A tryptophan at the very end of the chain marked one edge of the site on the target, a sigma-70 family RNA polymerase sigma factor from Clostridium. All structures and binding outcomes described here came from computation, not from experiment.

Target sequence: MEDALIIKYLKKKKEKGLEMLIEKYGGLITSIVEKRLYNFQSYHDECIDDILLGIWNNIDSFNGKGSFKNWIGTICKYKTIDYKRKYLITKENLDIDEINVIDSKSSIEDIVLKKELKEEVIDILNSLNVKNRELFMKYYFHEESIELISADLDLTTPQIYNRLSKGRKFLKNIFINRNIW

The starting binder, a 67-residue minibinder with two helices facing the target, was: RRRRRRRRRVRAKIRIAIDELREVVKRRRRRRRRGGGSDDDDRRLFDSLLKAFFRLYFYLNILSVIQ

Folding the sequences together gives this model.
């Protein structure tokens, strides 16, 4: 698996690029984080996730100078330094009891926020009937061809485009009413 | 070990979808403040929002099943 192909997919913002990145460099990233944050094991998963997001968001800044591996290593270095600073600042503001409460509260709030986001997403999708929801998943998420969608859902091409047009209008109104759009 | 790698992949995809939603909303707000957006530009931004939204839905459901 060539780095150039991974970089190409990442620059195109294709999820395949993220999968290829994790497959080839996930072990390296994990090793660097484990080594650099060896006393901060509770932060490892969060730091690895932030590194992956940082690569995804900043791939256009990779100008081809030096190896992609070294560029990844640089991001890992700076992110682990940021996490050490985060931990040290929290500890300097210590009472130990206050830190334990703050960490627990932040985790609980993160869980609650994920729950609320999921419920809102589900509520919006349940506003579509089942056939239109399946159509939108095939078209927007799976990026299936119109020919494949036509065969799978037993719809003509004009029927597909009509349902997409009406469904987009419907969803747009919902997103405006929910202050998402 | 395989379970942890799969969960990491799904979590990364969720965070990417959330960031894309935020970026599309941010881009629309900038264009509206400038007064320069066309109806075609808003349509393309809304399609981008829908792509991110349906991706978010899919991976939230997968993460729920894995846990």
């Amino acid at each position: 698996m060539e780095d150039a192909l991974i970089i190409k997919y990442l620059k195109k913002k294709k999820e395949k690029g993220l999968e290829m990145l994790i497959e080839k460099y996930g072990g390296l990233i994990t090793s660097i984080v484990e080594k650099r944050l060896y006393n901060f094991q509770s932060y490892h998963d969060e730091c690895i996730d932030d590194i992956l997001l940082g690569i995804w968001n900043n791939i256009d800044s990779f100008n081809g100078k030096g190896s992609f591996k070294n560029w990844i290593g640089t991001i890992c270095k700076y992110k682990t330094i940021d996490y050490k600073r985060k931990y040290l600042i929290t500890k300097e503001n210590l009472d130990i009891d206050e830190i334990n409460v703050i960490d627990s509260k932040s985790s609980i709030e993160d869980i609650v926020l994920k729950k609320e986001l999921k419920e809102e997403v589900i509520d919006i999708l349940n506003s579509l009937n089942v056939k239109n929801r399946e159509l939108f998943m095939k078209y927007y998420f799976h990026e299936e061809s119109i020919e494949l969608i036509s065969a799978d859902l037993d719809l003509t091409t004009p029927q597909i485009y009509n349902r997409l047009s009406k469904g987009r209008k419907f969803l747009k109104n919902i997103f405006i009413n929910r202050n998402i759009w | 070990r395989r379970r942890r790698r799969r969960r990491r992949r799904v979590r990364a995809k969720i965070r990417i979808a959330i960031d894309e939603l935020r970026e599309v909303v941010k881009r629309r707000r900038r264009r509206r403040r400038r007064g320069g957006g066309s109806d075609d530009d808003d349509r393309r931004l809304f399609d981008s929002l829908l792509k991110a939204f349906f991706r978010l839905y899919f991976y939230l459901n997968i993460l729920s099943v894995i846990q």

Each mutant was built on the best design so far, called the template, and compared with it.

## Mutant 1: F58A

Carrying F58A, the binder was predicted to bind better than the template. Phe58, in the binder's second helix, had rested against target Met137 and Phe141, whereas alanine reached only Phe141. The gain suggested that the large ring had crowded this patch. The edit was kept.

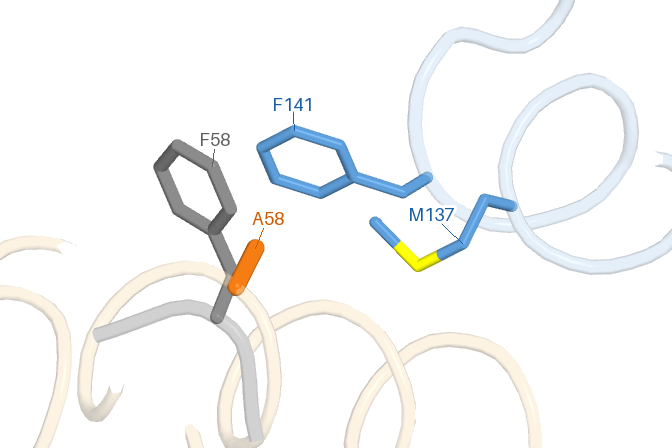
F58A beside target Met137 and Phe141, with the old side chain gray, the new one orange and target residues blue. Dashes in these pictures mark polar contacts in a single prediction; the text counts only contacts that most of the models share.

## Mutant 2: Y59K

In the Y59K variant, the modelled bond with the target was far weaker. Binder Tyr59 had hydrogen-bonded to target Glu15 and lain against Phe141. Lysine formed a salt bridge with Glu15, but the Phe141 contact and binder Arg55's own bridge to Glu15 disappeared. A charge apparently could not replace the ring, and the edit was dropped.

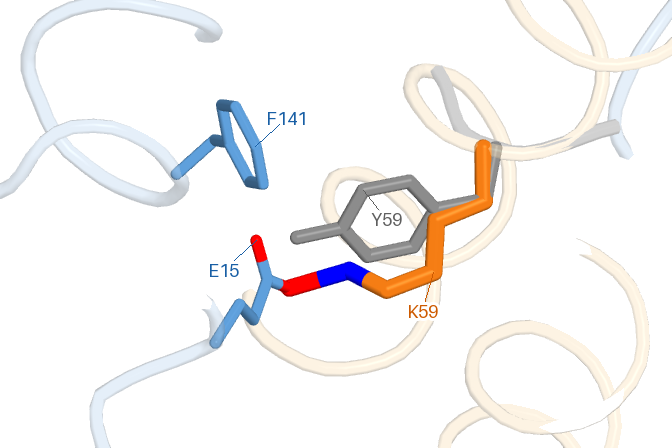
Y59K with target Glu15 and Phe141.

## Mutant 3: R11Q, Y57I, Y59W, L60N

With these edits, predicted binding got far worse. Binder Gln11 lacked arginine's salt bridges to target Asp45 and Asp49. Trp59 lost the Glu15 hydrogen bond and only grazed target Phe141, while Asn60 scarcely reached Lys118. Binder Ile57 retained tyrosine's hydrophobic partners. No single loss could be blamed, and the template stood.

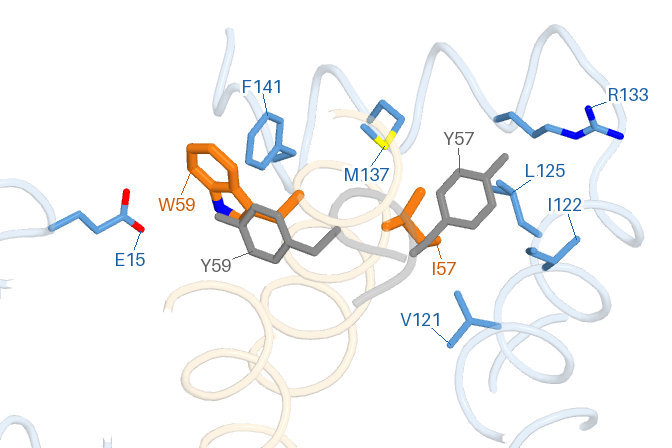
Y57I and Y59W near target Glu15, Val121, Leu125, Met137 and Phe141.

## Mutant 4: L56E

L56E seemed to leave computed affinity far lower, and the mutant could not be placed reliably on the target. Binder Leu56 had lain against target Leu117, so the edit probably forced a carboxylate onto a nonpolar surface. Leucine stayed.

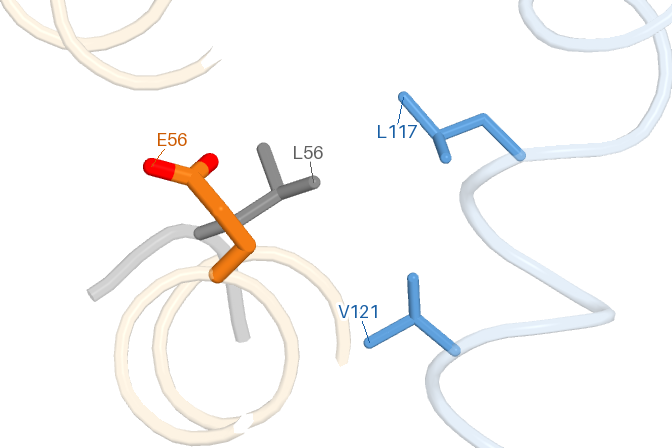
L56E laid onto the earlier design's pose, with target Leu117 and Val121.

## Mutant 5: A12V, F53L, L60Y

After these edits, predicted affinity was higher. In the binder's first helix, Val12 extended alanine's contact with target Leu18 to Asp49 and Leu52, plausibly filling spare room. Binder Leu53 kept target Val121 and Phe175 but gave up Ile124 and Leu125, and Tyr60 met Lys118 as leucine had. Binder Tyr57 also gained a hydrogen bond to target Asn126. The edits were carried forward together, their separate contributions unknown.

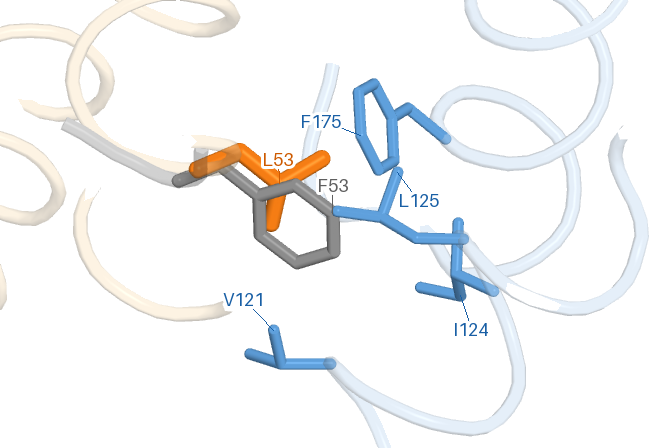
F53L among target Val121, Ile124, Leu125 and Phe175.

## Mutant 6: I18E

Carrying I18E, the binder was expected to bind much like the template. Glutamate touched target Leu117 as isoleucine had, and binder Leu21 gained contact with that residue too. Position 18 was perhaps exposed enough for a charge to remain in water. The edit was not adopted.

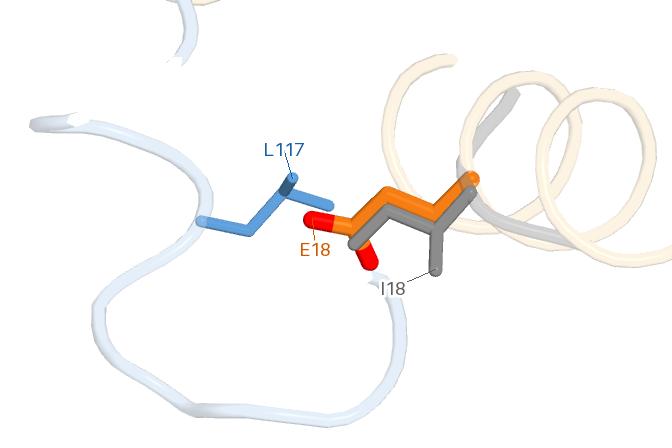
I18E beside target Leu117.

## Mutant 7: L49V, L50S, F54Y

In this variant, the predicted bond with the target was far weaker, and no dependable binding mode emerged. Binder Leu49 had contacted target Phe175 and Trp181, Leu50 had met Tyr140 and Phe175, and Phe54 had sat among Leu125, Phe136, Met137 and Leu171. Shortening the leucines and adding hydroxyls probably disrupted this hydrophobic core. The template was unchanged.

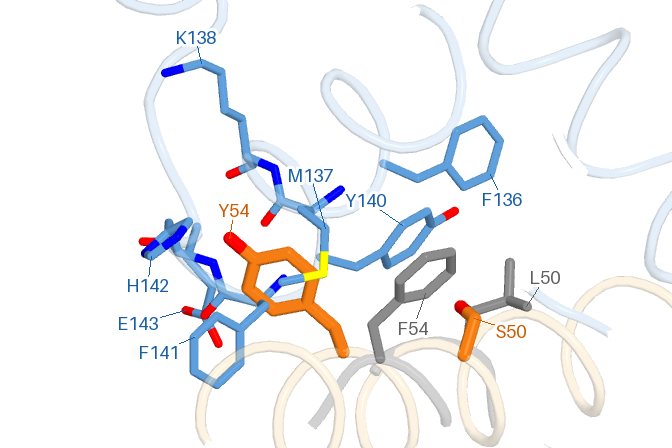
F54Y and L50S laid onto the earlier design's pose, near target Phe136, Met137, Tyr140 and Phe141.

## Mutant 8: R8L, L50K, F54Y, Y59V

With this set, modelled binding got far worse, and the binder's position was again uncertain. The edits removed the binder side chains that had bonded to target Asp45 and Asp49 (Arg8) and Glu15 (Tyr59). Lys50 would also have brought a positive charge near target Arg168. F54Y recurred but was never tested alone, so its role remained unclear. None was kept.

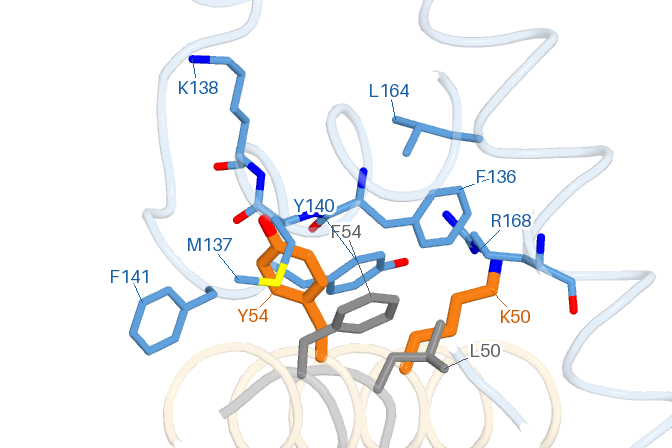
F54Y and L50K laid onto the earlier design's pose, near target Phe136, Tyr140 and Arg168.

## Mutant 9: R9L, L21F, R43E, F54A

These edits appeared to leave predicted affinity higher. Binder Arg43 and Leu21 had lacked steady partners. Glu43 now formed salt bridges with target Arg168 and Lys172, and Phe21 reached Leu117, Phe175 and Ile180. Binder Leu9 added target Leu18 and Glu19 to arginine's Ile22 contact. Binder Ala54 gave up target Leu125, Leu128 and Leu171 but nestled against Phe136, Met137, Tyr140 and Phe141. Better charge matching and wider nonpolar coverage were plausible causes, though no edit was isolated. This mutant became the template.

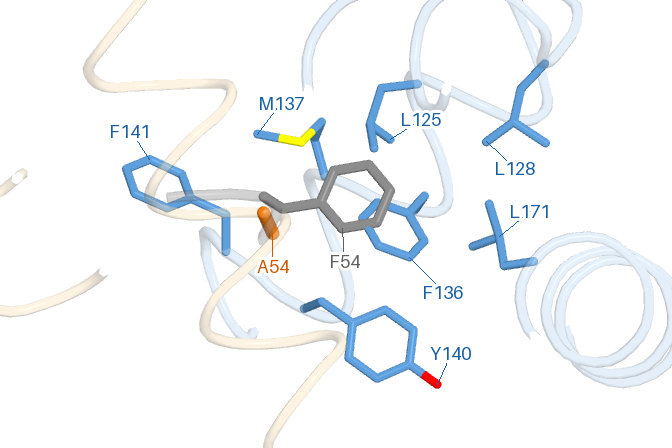
F54A among target Leu125, Phe136, Met137, Tyr140, Phe141 and Leu171.

## Mutant 10: E43D, F46L, L56I, Y57K

After these edits, computed affinity was far lower. The shorter binder Asp43 still bridged to target Arg168 but missed Lys172. Binder Leu46 kept phenylalanine's partners, while Ile56 lost target Val121 and hardly met Leu117. Binder Lys57 touched only target Phe141, abandoning tyrosine's hydrogen bonds to Asn126 and Arg133 and its hydrophobic bed around Leu125. These losses probably added up, and the set was discarded.

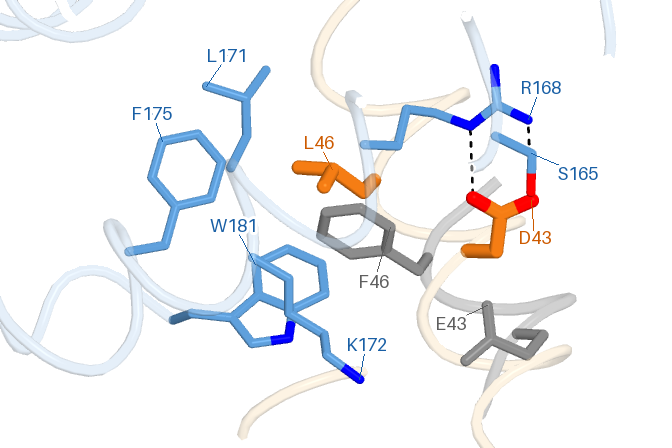
F46L and E43D near target Arg168, Lys172, Phe175 and Trp181.

## Mutant 11: R28W

Carrying R28W, the binder was predicted to bind about as well as the template. Binder Arg28 had hydrogen-bonded to the backbone of target Trp181. Tryptophan instead lay against target Lys172, Phe175 and Ile176, while binder Val24, Leu45 and Phe46 lost Trp181. The exchange seemed an even one, and arginine stayed.

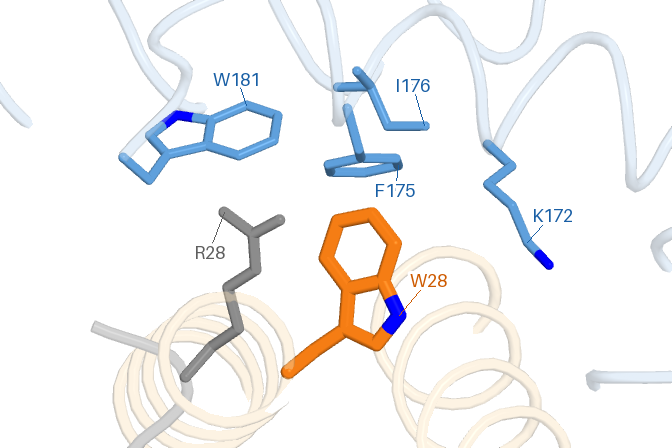
R28W with target Lys172, Phe175, Ile176 and Trp181.

## Mutant 12: K13R, R15P, L53F

In this variant, the modelled bond with the target was weaker. Binder Arg13 gained salt bridges to target Glu15 and Glu19, and the restored Phe53 regained Ile124. However, binder Pro15 lost arginine's bridge to target Asp50 and may have strained the first helix, since proline lacks a backbone hydrogen-bond donor. The edits were dropped.

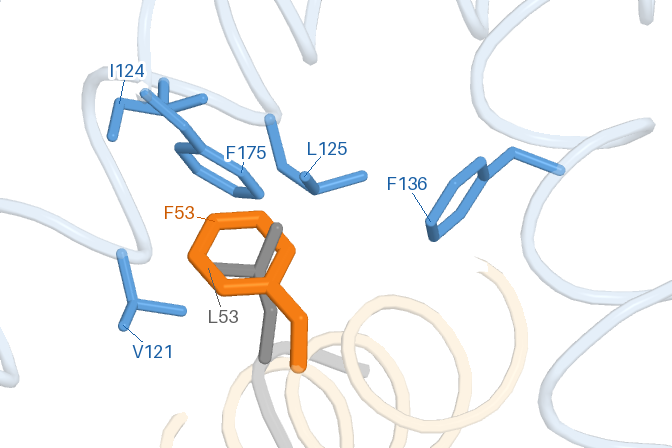
L53F among target Val121, Ile124, Leu125 and Phe175.

## Mutant 13: L9Y, R15H, F21L, L45F

With these edits, predicted binding got worse. Binder Tyr9 and Phe45 merely kept the leucines' partners. His15 lacked the salt bridge to target Asp50, and Leu21 no longer held Leu117, Phe175 or Ile180. Either loss could have explained the decline, and the template remained.

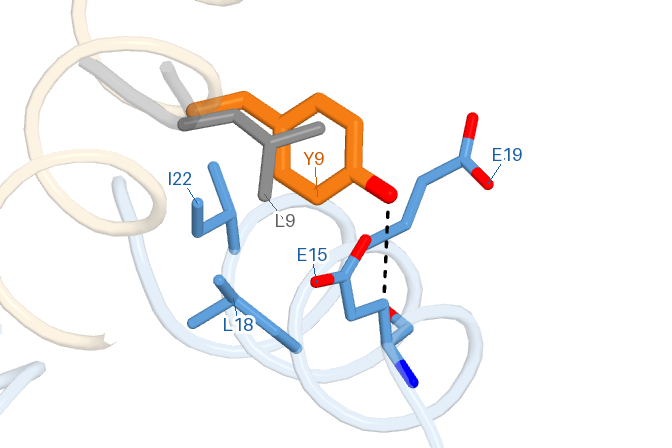
L9Y near target Glu15, Leu18, Glu19 and Ile22.

## Mutant 14: I18E, V25L, R28W

This combination seemed to leave computed affinity about where it was. Binder Glu18 and Trp28 made the same contacts as when tried singly. The longer Leu25 reached target Phe175 and Trp181, where valine had only brushed Ile180, but binder Phe21 lost Ile180, and Val24 and Leu45 lost Trp181. Gains and losses apparently cancelled, and nothing was adopted.

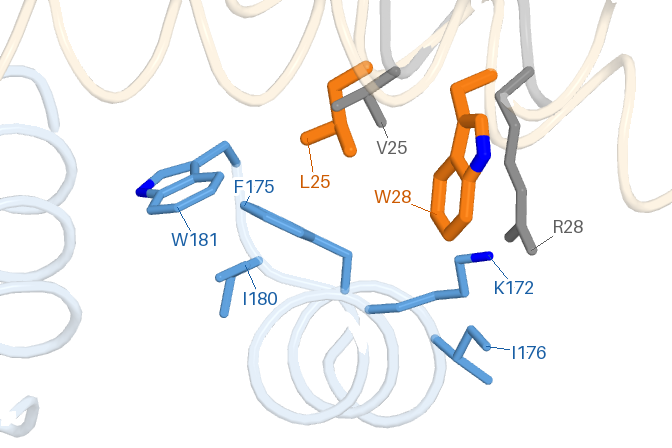
R28W and V25L with target Phe175, Ile176, Ile180 and Trp181, the old binder laid onto the new pose.

## Mutant 15: R29K, L45A, K51Y

After these edits, predicted affinity was essentially the same. Binder Arg29 had only skimmed the target's terminal loop, and lysine found no steady partner. Binder Ala45 still touched target Trp181, and Tyr51 settled against Tyr140 and Glu143, firming up lysine's faint contact. These positions appeared peripheral, and the template was retained.

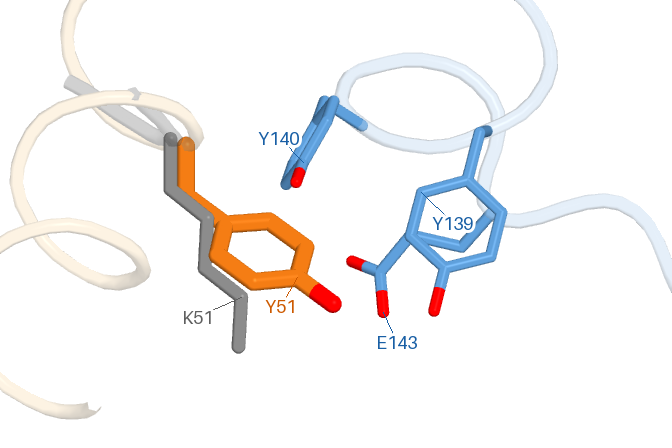
K51Y beside target Tyr139, Tyr140 and Glu143.

## Mutant 16: V25L, E43Q, L50E, L56I

Carrying these edits, the binder was expected to bind far worse. Neutral binder Gln43 lost the salt bridges to target Arg168 and Lys172. Binder Glu50 bridged to Arg168 but left the nonpolar patch of target Phe136, Tyr140 and Leu171. Binder Ile56 lost target Leu117 and Val121, while Leu25 touched Trp181. The new contacts apparently could not offset these losses, and the set was rejected.

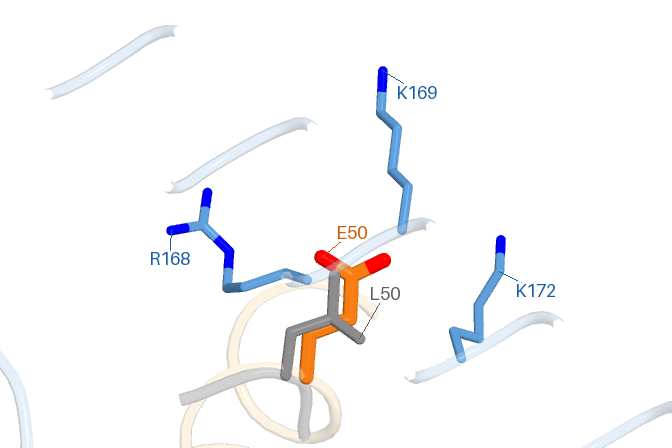
L50E with target Arg168, Lys169 and Lys172, the old binder laid onto the new pose.

## The best design

Mutant 9 was the best overall, with a confidently modelled interface and far better predicted binding than the start. It carried R9L, A12V, L21F, R43E, F53L, F54A, F58A and L60Y.

Final sequence: RRRRRRRRLVRVKIRIAIDEFREVVKRRRRRRRRGGGSDDDDERLFDSLLKALARLYAYYNILSVIQ

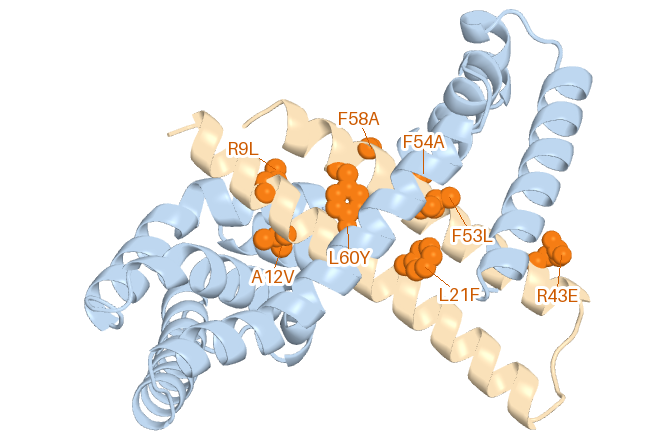
The final complex, with the target pale blue, the binder pale orange and side chains differing from the start as orange spheres.

The predictions favored a nonpolar binder face over the target's hydrophobic middle: Phe21 and Phe46 near target Phe175, leucines at 49, 50, 53 and 56, and alanines at 54 and 58 against target Phe141. They also favored binder Leu9 and Val12 against target Leu18, and tyrosines at 57 and 59 that combined packing with hydrogen bonds.

Around this core, the preferred designs matched charges, with binder arginines at 8, 11 and 15 facing target Asp45, Asp49 and Asp50, and binder Glu43 facing Arg168 and Lys172. Binder positions 18, 25, 28, 29, 45 and 51 tolerated the changes tried.

The clearest things to avoid were glutamate at binder position 56 and lysine at 59, each tested alone. Combined edits also argued, less directly, against polar residues at 50, tyrosine at 54, isoleucine at 56, and replacing Arg15, Glu43 or Tyr57.